Designing a minibinder for a Planococcaceae N-acetyltransferase

The target is an N-acetyltransferase from Planococcaceae.

Target sequence: MQEQQELIIRPYEETDFPAIHQLNEQEGWSNLVAKHQQTKAAWQGSNLAVVAEQDGQLVGCLRALTDGAVTLYICELIIEKSRRGTGIGGKLMQYVHDLYPETRMELLASTTSKSYYEAKKFRAFYGFRKTYEE

Starting binder: GKKKRVSLGKVEGREVYIIYDPEELTSSVYIRMKGGEVLKFNVLKELEYLKNIVIRYMSEEAYKEIIKKILKALKKENKELYELFKEVLNQ

Modelled complex:
């Protein structure tokens, strides 16, 4: 008899952060890795954070900010490379949106991720970014 | 600790179960979704998430049924977790 591997989706816990850090290293997000303490603080400071795990290993994570009424902004969505294209990202996004269904779910897509979000019926809109030094 | 799994049967067509650890005094409820994934909620810390998700996908009646089933299971399985869960429900 062969056991099926279950995908578990659950709220983030502080003990998950080392695994999230490893996932960022695998993705080559060197800025996030170099700012380890700032990234940890971002996860602690976000009021909506969820992870996906399988066989006791973290295979995806989503960090978001929401006011609970109007805006749900996805700050990070990272899926372990070998698990992409299996629907995990959509399940994480659906989970957080189900918690706050009245909100608009918004994010900043990369050039390479734009088509993924368009296929999921996200509407493009204008965004502007300004750092302190600009 | 030595974790135990207890089936709560199906609620509105979805498999529900708990896993608890009598040494760590922790318990989580698990709900299998129609897409195959399982949602996990710590019953002592994450009841608001559980409530919101269950009401969204099922009903307020399903949430109350899940709570009753968790209470019944913990009362049989572990008195200390049962009392802790009752305290959380009264908050």
């Amino acid at each position: 008899m062969q056991e099926q591997q279950e995908l578990i989706i659950r709220p983030y816990e502080e003990t998950d952060f080392p695994a999230i850090h490893q996932l960022n290293e695998q993705e080559g997000w060197s800025n996030l890795v170099a700012k380890h303490q700032q990234t940890k603080a971002a996860w602690q400071g976000s009021n909506l954070a969820v992870v996906a795990e399988q066989d006791g290993q973290l295979v995806g994570c989503l960090r978001a900010l929401t006011d609970g009424a109007v805006t749900l902004y996805i700050c990070e969505l990272i899926i372990e490379k070998s698990r992409r294209g299996t629907g995990i990202g959509g399940k994480l996004m659906q989970y957080v949106h189900d918690l706050y269904p009245e909100t608009r779910m918004e994010l900043l897509a990369s050039t390479t991720s734009k088509s993924y979000y368009e296929a999921k019926k996200f509407r493009a809109f204008y965004g502007f970014r300004k750092t302190y030094e600009e | 600790g030595k974790k135990k799994r207890v089936s709560l049967g199906k609620v509105e067509g979805r498999e529900v179960y708990i896993i608890y650890d009598p040494e760590e005094l922790t318990s989580s409820v698990y709900i299998r979704m129609k897409g195959g994934e399982v949602l996990k909620f710590n019953v002592l810390k994450e009841l608001e998430y559980l409530k919101n998700i269950v009401i969204r996908y099922m009903s307020e009646e399903a949430y109350k049924e899940i709570i009753k089933k968790i209470l019944k299971a913990l009362k049989k399985e572990n008195k200390e977790l049962y009392e802790l869960f009752k305290e959380v429900l009264n908050q």

All structures and effects here come from computed predictions, not from measurements.

1. The first candidate combines L39A and E46G. The binder's L39, on strand 4, rests against target I9 and Y95, while its E46, on helix 1, touches target P11. Is the pair's predicted effect on affinity positive, negative, or null? Strongly negative. A39 only grazes its partners, and G46 keeps no steady contact. Lost nonpolar packing is a likely cause, though the two changes cannot be separated.

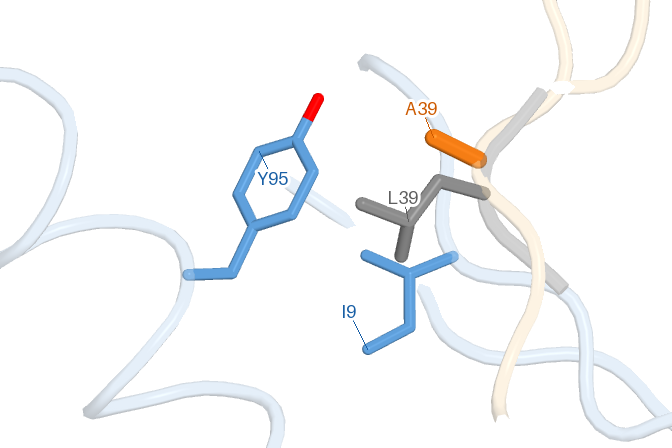
L39A beside target I9 and Y95, with the old side chain gray, the new one orange and target residues blue. Dashes in these pictures mark polar contacts in a single prediction; the text follows the consensus of the predictions, so the two can differ.

2. E46R reverses a binder charge that lies against target P11 and near the negative target E13. Does it reduce predicted affinity? Yes, it does. R46 makes no lasting contact, so the fit against P11 may matter more than relieving the repulsion.

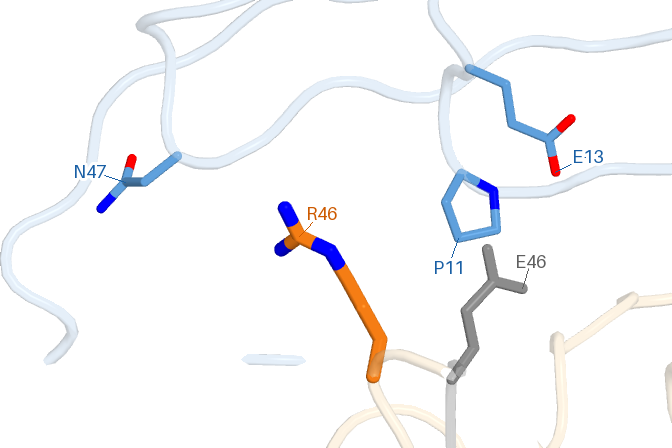
E46R near target P11, E13 and N47.

3. The binder's V38, on strand 4, touches target E6 and forms backbone hydrogen bonds with target L7 and I9. Does V38T improve predicted binding? No, it's roughly neutral, so the parent sequence stays. T38 adds a hydrogen bond to E6 and keeps the backbone pairing, probably this position's main contribution.

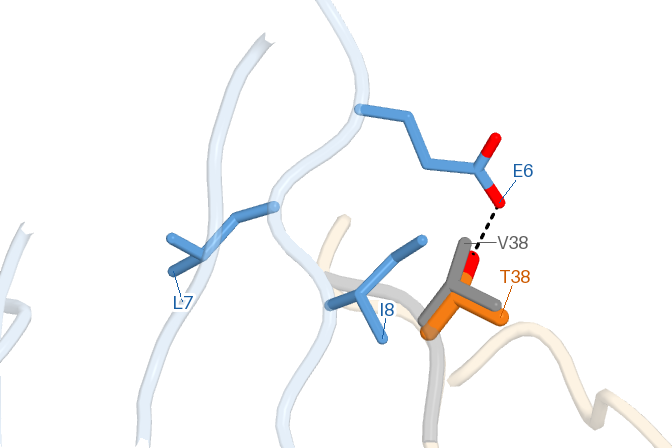
V38T with target E6, L7 and I8.

4. E46G removes the binder side chain at target P11, while Y57F, also on helix 1, removes a hydroxyl that hydrogen-bonds to target D98. Is their modelled effect on affinity positive, negative, or null? Negative. F57 still touches D98 without the bond, G46 loses its hold, and binder F41, Y49 and R56 lose some packing. Either change could be responsible.

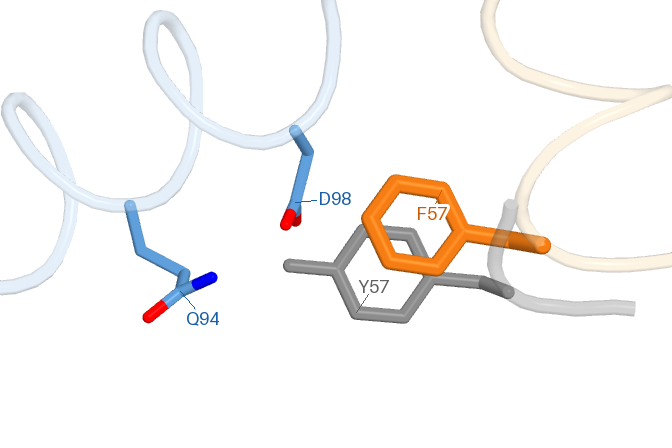
Y57F with target Q94 and D98.

5. E37D and L39P both alter strand 4. Binder E37 lies against target L7 and I9 and forms a salt bridge with target K91, while L39 covers target I9 and Y95. Does the pair reduce predicted affinity? Yes, severely. The binder can no longer be placed reliably on the target. Aspartate may be too short for the bridge, and proline may distort the strand.

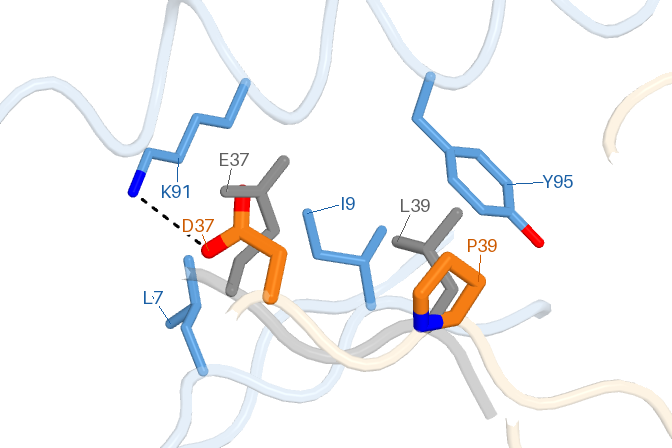
E37D and L39P with target L7, I9, K91 and Y95.

6. The binder's R56, on helix 1, leans on target D98 and P101. Does R56M improve computed binding? No, it makes little difference. M56 touches the same residues, suggesting that a long side chain serves here with or without a charge.

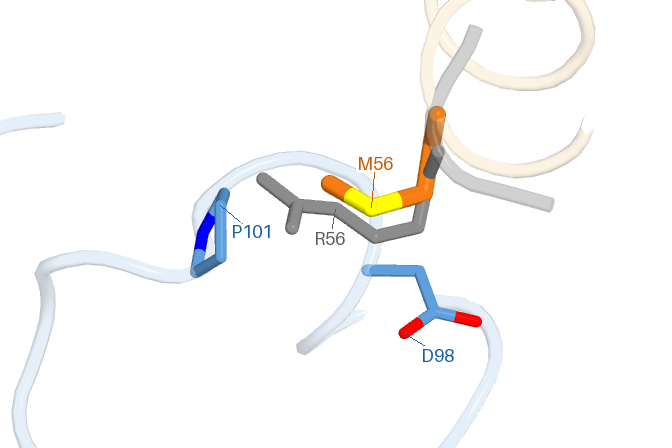
R56M with target D98 and P101.

7. E37K puts a positive charge where the binder's glutamate meets target L7, I9 and K91. Is the predicted effect on affinity positive, negative, or null? Negative, by a wide margin. No trustworthy arrangement of the complex emerges, plausibly because attraction to K91 has become repulsion.

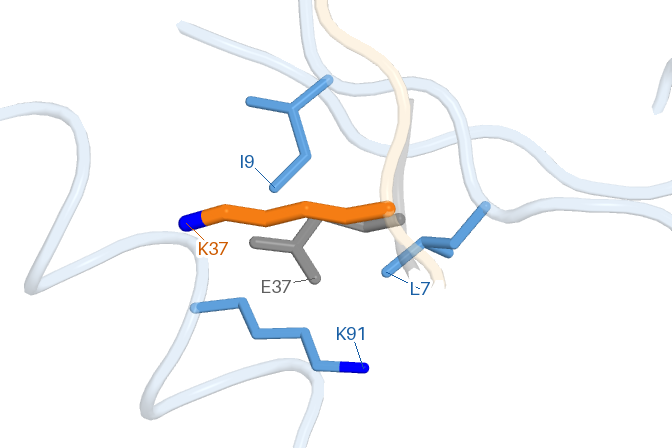
E37K with target L7, I9 and K91.

8. The binder's I53, on helix 1, nestles against target Y95, D98 and L99. Does I53G reduce expected affinity? Yes, sharply. G53 just brushes L99, and binder F41 and Y49 lose their contacts with Y95 and L99, respectively. Glycine probably leaves a hole over this largely hydrophobic patch and may also loosen the helix.

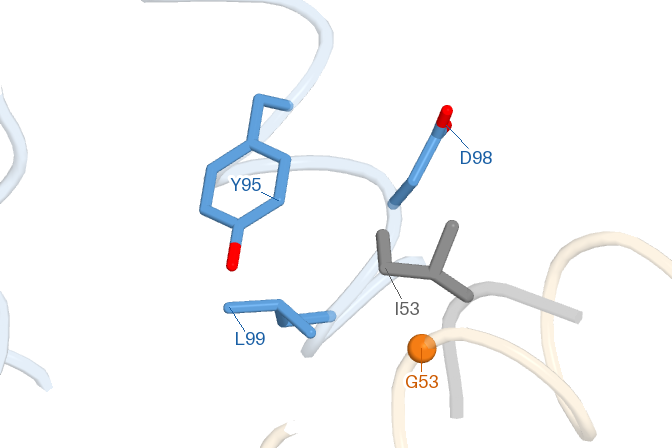
I53G with target Y95, D98 and L99.

9. L39P now comes alone, replacing the binder leucine that covers target I9 and Y95. Does it improve predicted binding? No, it makes it far worse. P39 keeps Y95 but loses I9, and binder I53 loses Y95, although new contacts appear at target E6 and I8. Proline is short and lacks a backbone NH, so it likely harms both packing and strand geometry.

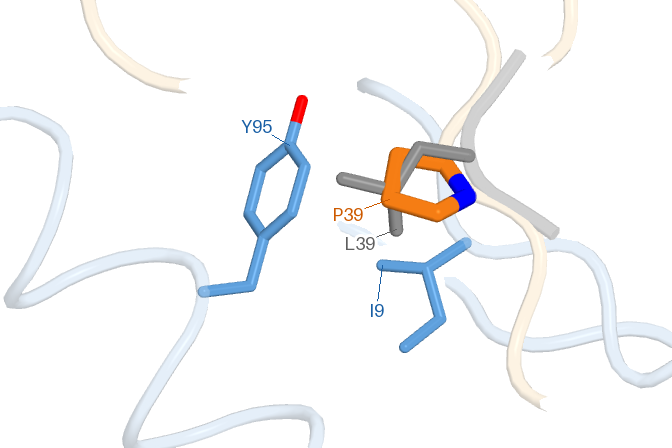
L39P with target I9 and Y95.

10. E46D shortens the binder's acidic side chain beside target P11 and E13. Is its computed effect on affinity positive, negative, or null? Positive, and this candidate becomes the parent sequence. D46 still touches P11 and sits near E13, while binder F41 loses contact with target Y95. The contacts do not explain the gain.

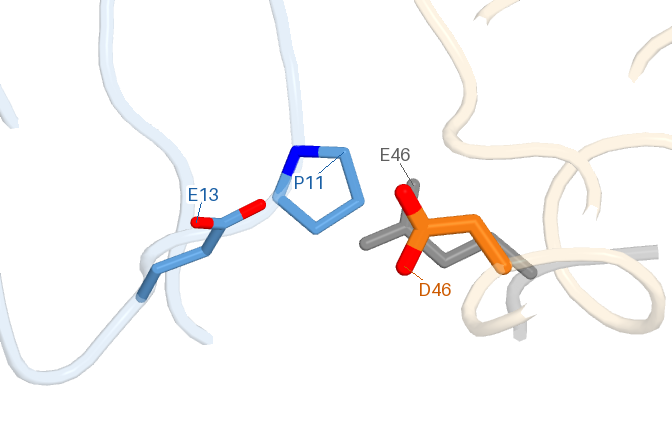
E46D with target P11 and E13.

11. R56Y puts an aromatic ring where the binder's arginine meets target D98 and P101. Does it reduce predicted affinity? No, it leaves it about as is, and R56 stays. Y56 keeps both contacts and hydrogen-bonds to D98, while binder E37 loses target I9. The position seems to tolerate quite different large side chains.

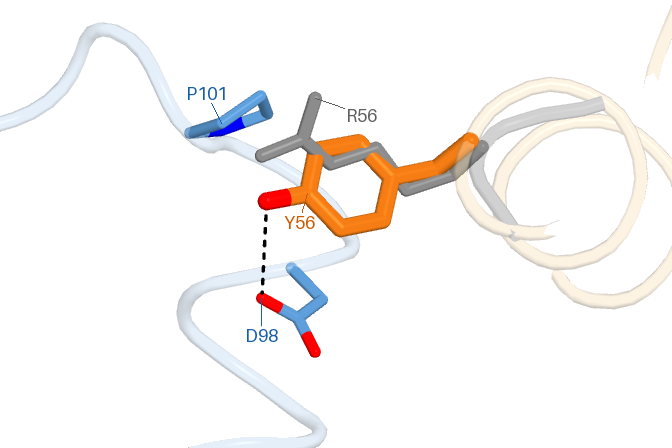
R56Y with target D98 and P101.

12. L39W enlarges the binder residue lying on target I9 and Y95. Does it improve modelled binding? No, it makes it worse. W39 keeps both partners and reaches target D98, but binder E37 loses I9 and binder I53 loses Y95. The bulky ring may gain its contacts by crowding its neighbors.

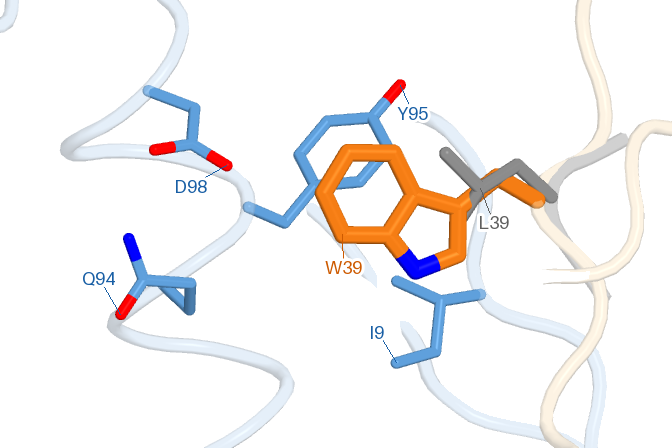
L39W with target I9, Q94, Y95 and D98.

13. I53L moves a branch in the binder side chain that, in the current parent sequence, touches target Y95 and L99. Is the predicted effect on affinity positive, negative, or null? Positive, so I53L is carried forward with E46D. L53 contacts target D98 as well as Y95 and L99. Leucine may fit this surface better, and it generally suits a helix better than isoleucine does.

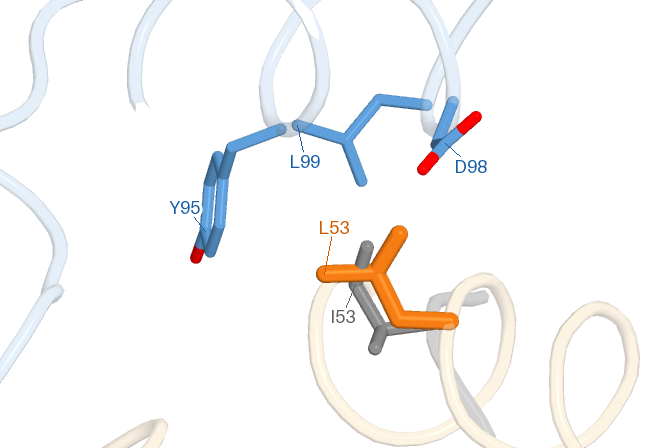
I53L with target Y95, D98 and L99.

14. The binder's K40, on strand 4, pairs its backbone with target I9 and lies against target I8 and the likewise positive R10. Does K40L reduce predicted affinity? Yes, it does. L40 keeps all of these contacts and removes the like-charge pairing, so the contacts leave the loss unexplained.

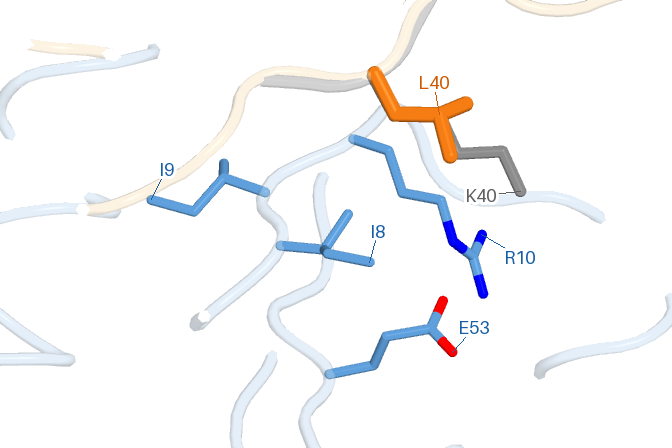
K40L with target I8, I9, R10 and E53.

15. N52R and Y57R put two arginines on helix 1, where binder N52 hardly reaches target L99 and binder Y57 hydrogen-bonds to target D98. Does the pair improve predicted binding? Yes, and both changes join the parent sequence. R57 forms a salt bridge with D98. R52 hydrogen-bonds to the L99 backbone and lies against target L99 and Y100, while binder Y49 gains a bond to the backbone of target N47. These polar links probably help, but neither change can take sole credit.

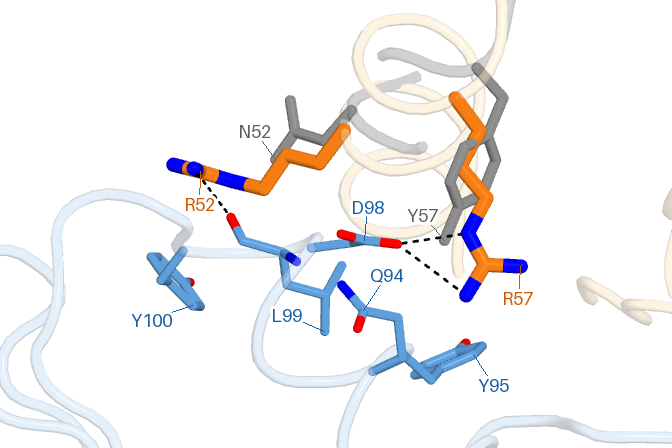
Y57R and N52R with target Q94, Y95, D98, L99 and Y100.

16. R52T shortens the binder arginine that reaches target L99 and Y100. Is its expected effect on affinity positive, negative, or null? About null, so R52 stays. T52 still rests on L99, but the Y100 contact and the bonds to the target backbone at L99 and N47 disappear. They appear dispensable, which hints that R57 supplies the preceding gain, although packing against L99 may also contribute.

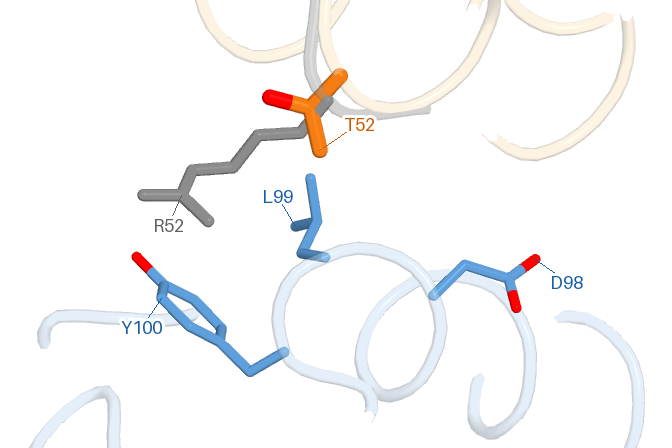
R52T with target D98, L99 and Y100.

17. K40R comes with Y49G. Binder K40 lies along target I8, I9 and R10, while Y49, on helix 1, touches target P11, Y95 and L99 and bonds to target N47. Does the pair reduce predicted affinity? No, it leaves it much the same, and neither change is kept. R40 loses I8 but gains a salt bridge to target E53, G49 only skims L99, and binder F41 regains Y95. A gain may offset a loss, or both changes may matter little.

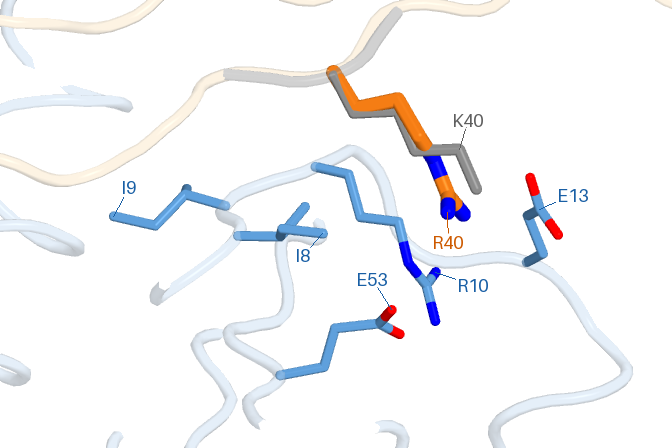
K40R with target I8, I9, R10, E13 and E53.

The best design is candidate 15, which carries E46D, N52R, I53L and Y57R. It is predicted to bind far better than the starting binder, with a confidently modelled interface.

Final binder: GKKKRVSLGKVEGREVYIIYDPEELTSSVYIRMKGGEVLKFNVLKDLEYLKRLVIRRMSEEAYKEIIKKILKALKKENKELYELFKEVLNQ

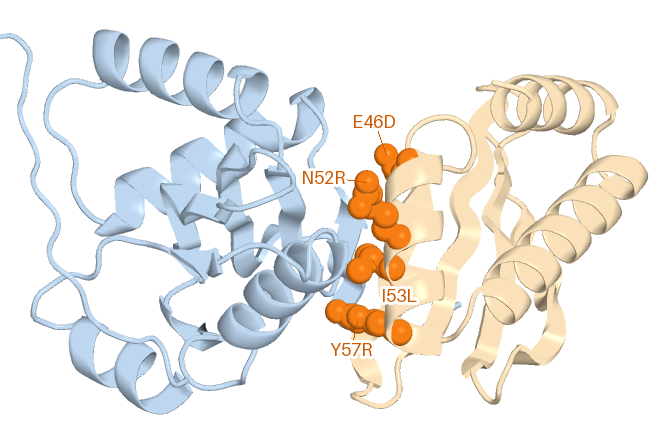
The whole final complex, with the target pale blue, the binder pale orange and side chains that differ from the start as orange spheres.

The predictions favor a binder that pairs strand 4 with the target backbone at L7 and I9 and lays helix 1 across target Y95, D98 and L99. On the binder's strand, they favor glutamate at 37 to meet target K91, a medium-sized hydrophobic leucine at 39, and lysine over leucine at 40. On its helix, they favor aspartate at 46 beside target P11, leucine at 53, and probably arginine at 57 to pair with target D98. Binder positions 38, 52 and 56 look more forgiving, and extra hydrogen bonds there bring no clear predicted benefit.

The changes to avoid in the binder are a positive charge at 37 or 46, proline or tryptophan at 39, and glycine at 53. Alanine at 39, glycine at 46, aspartate at 37 and phenylalanine at 57 are also suspect, though each appears only alongside another change.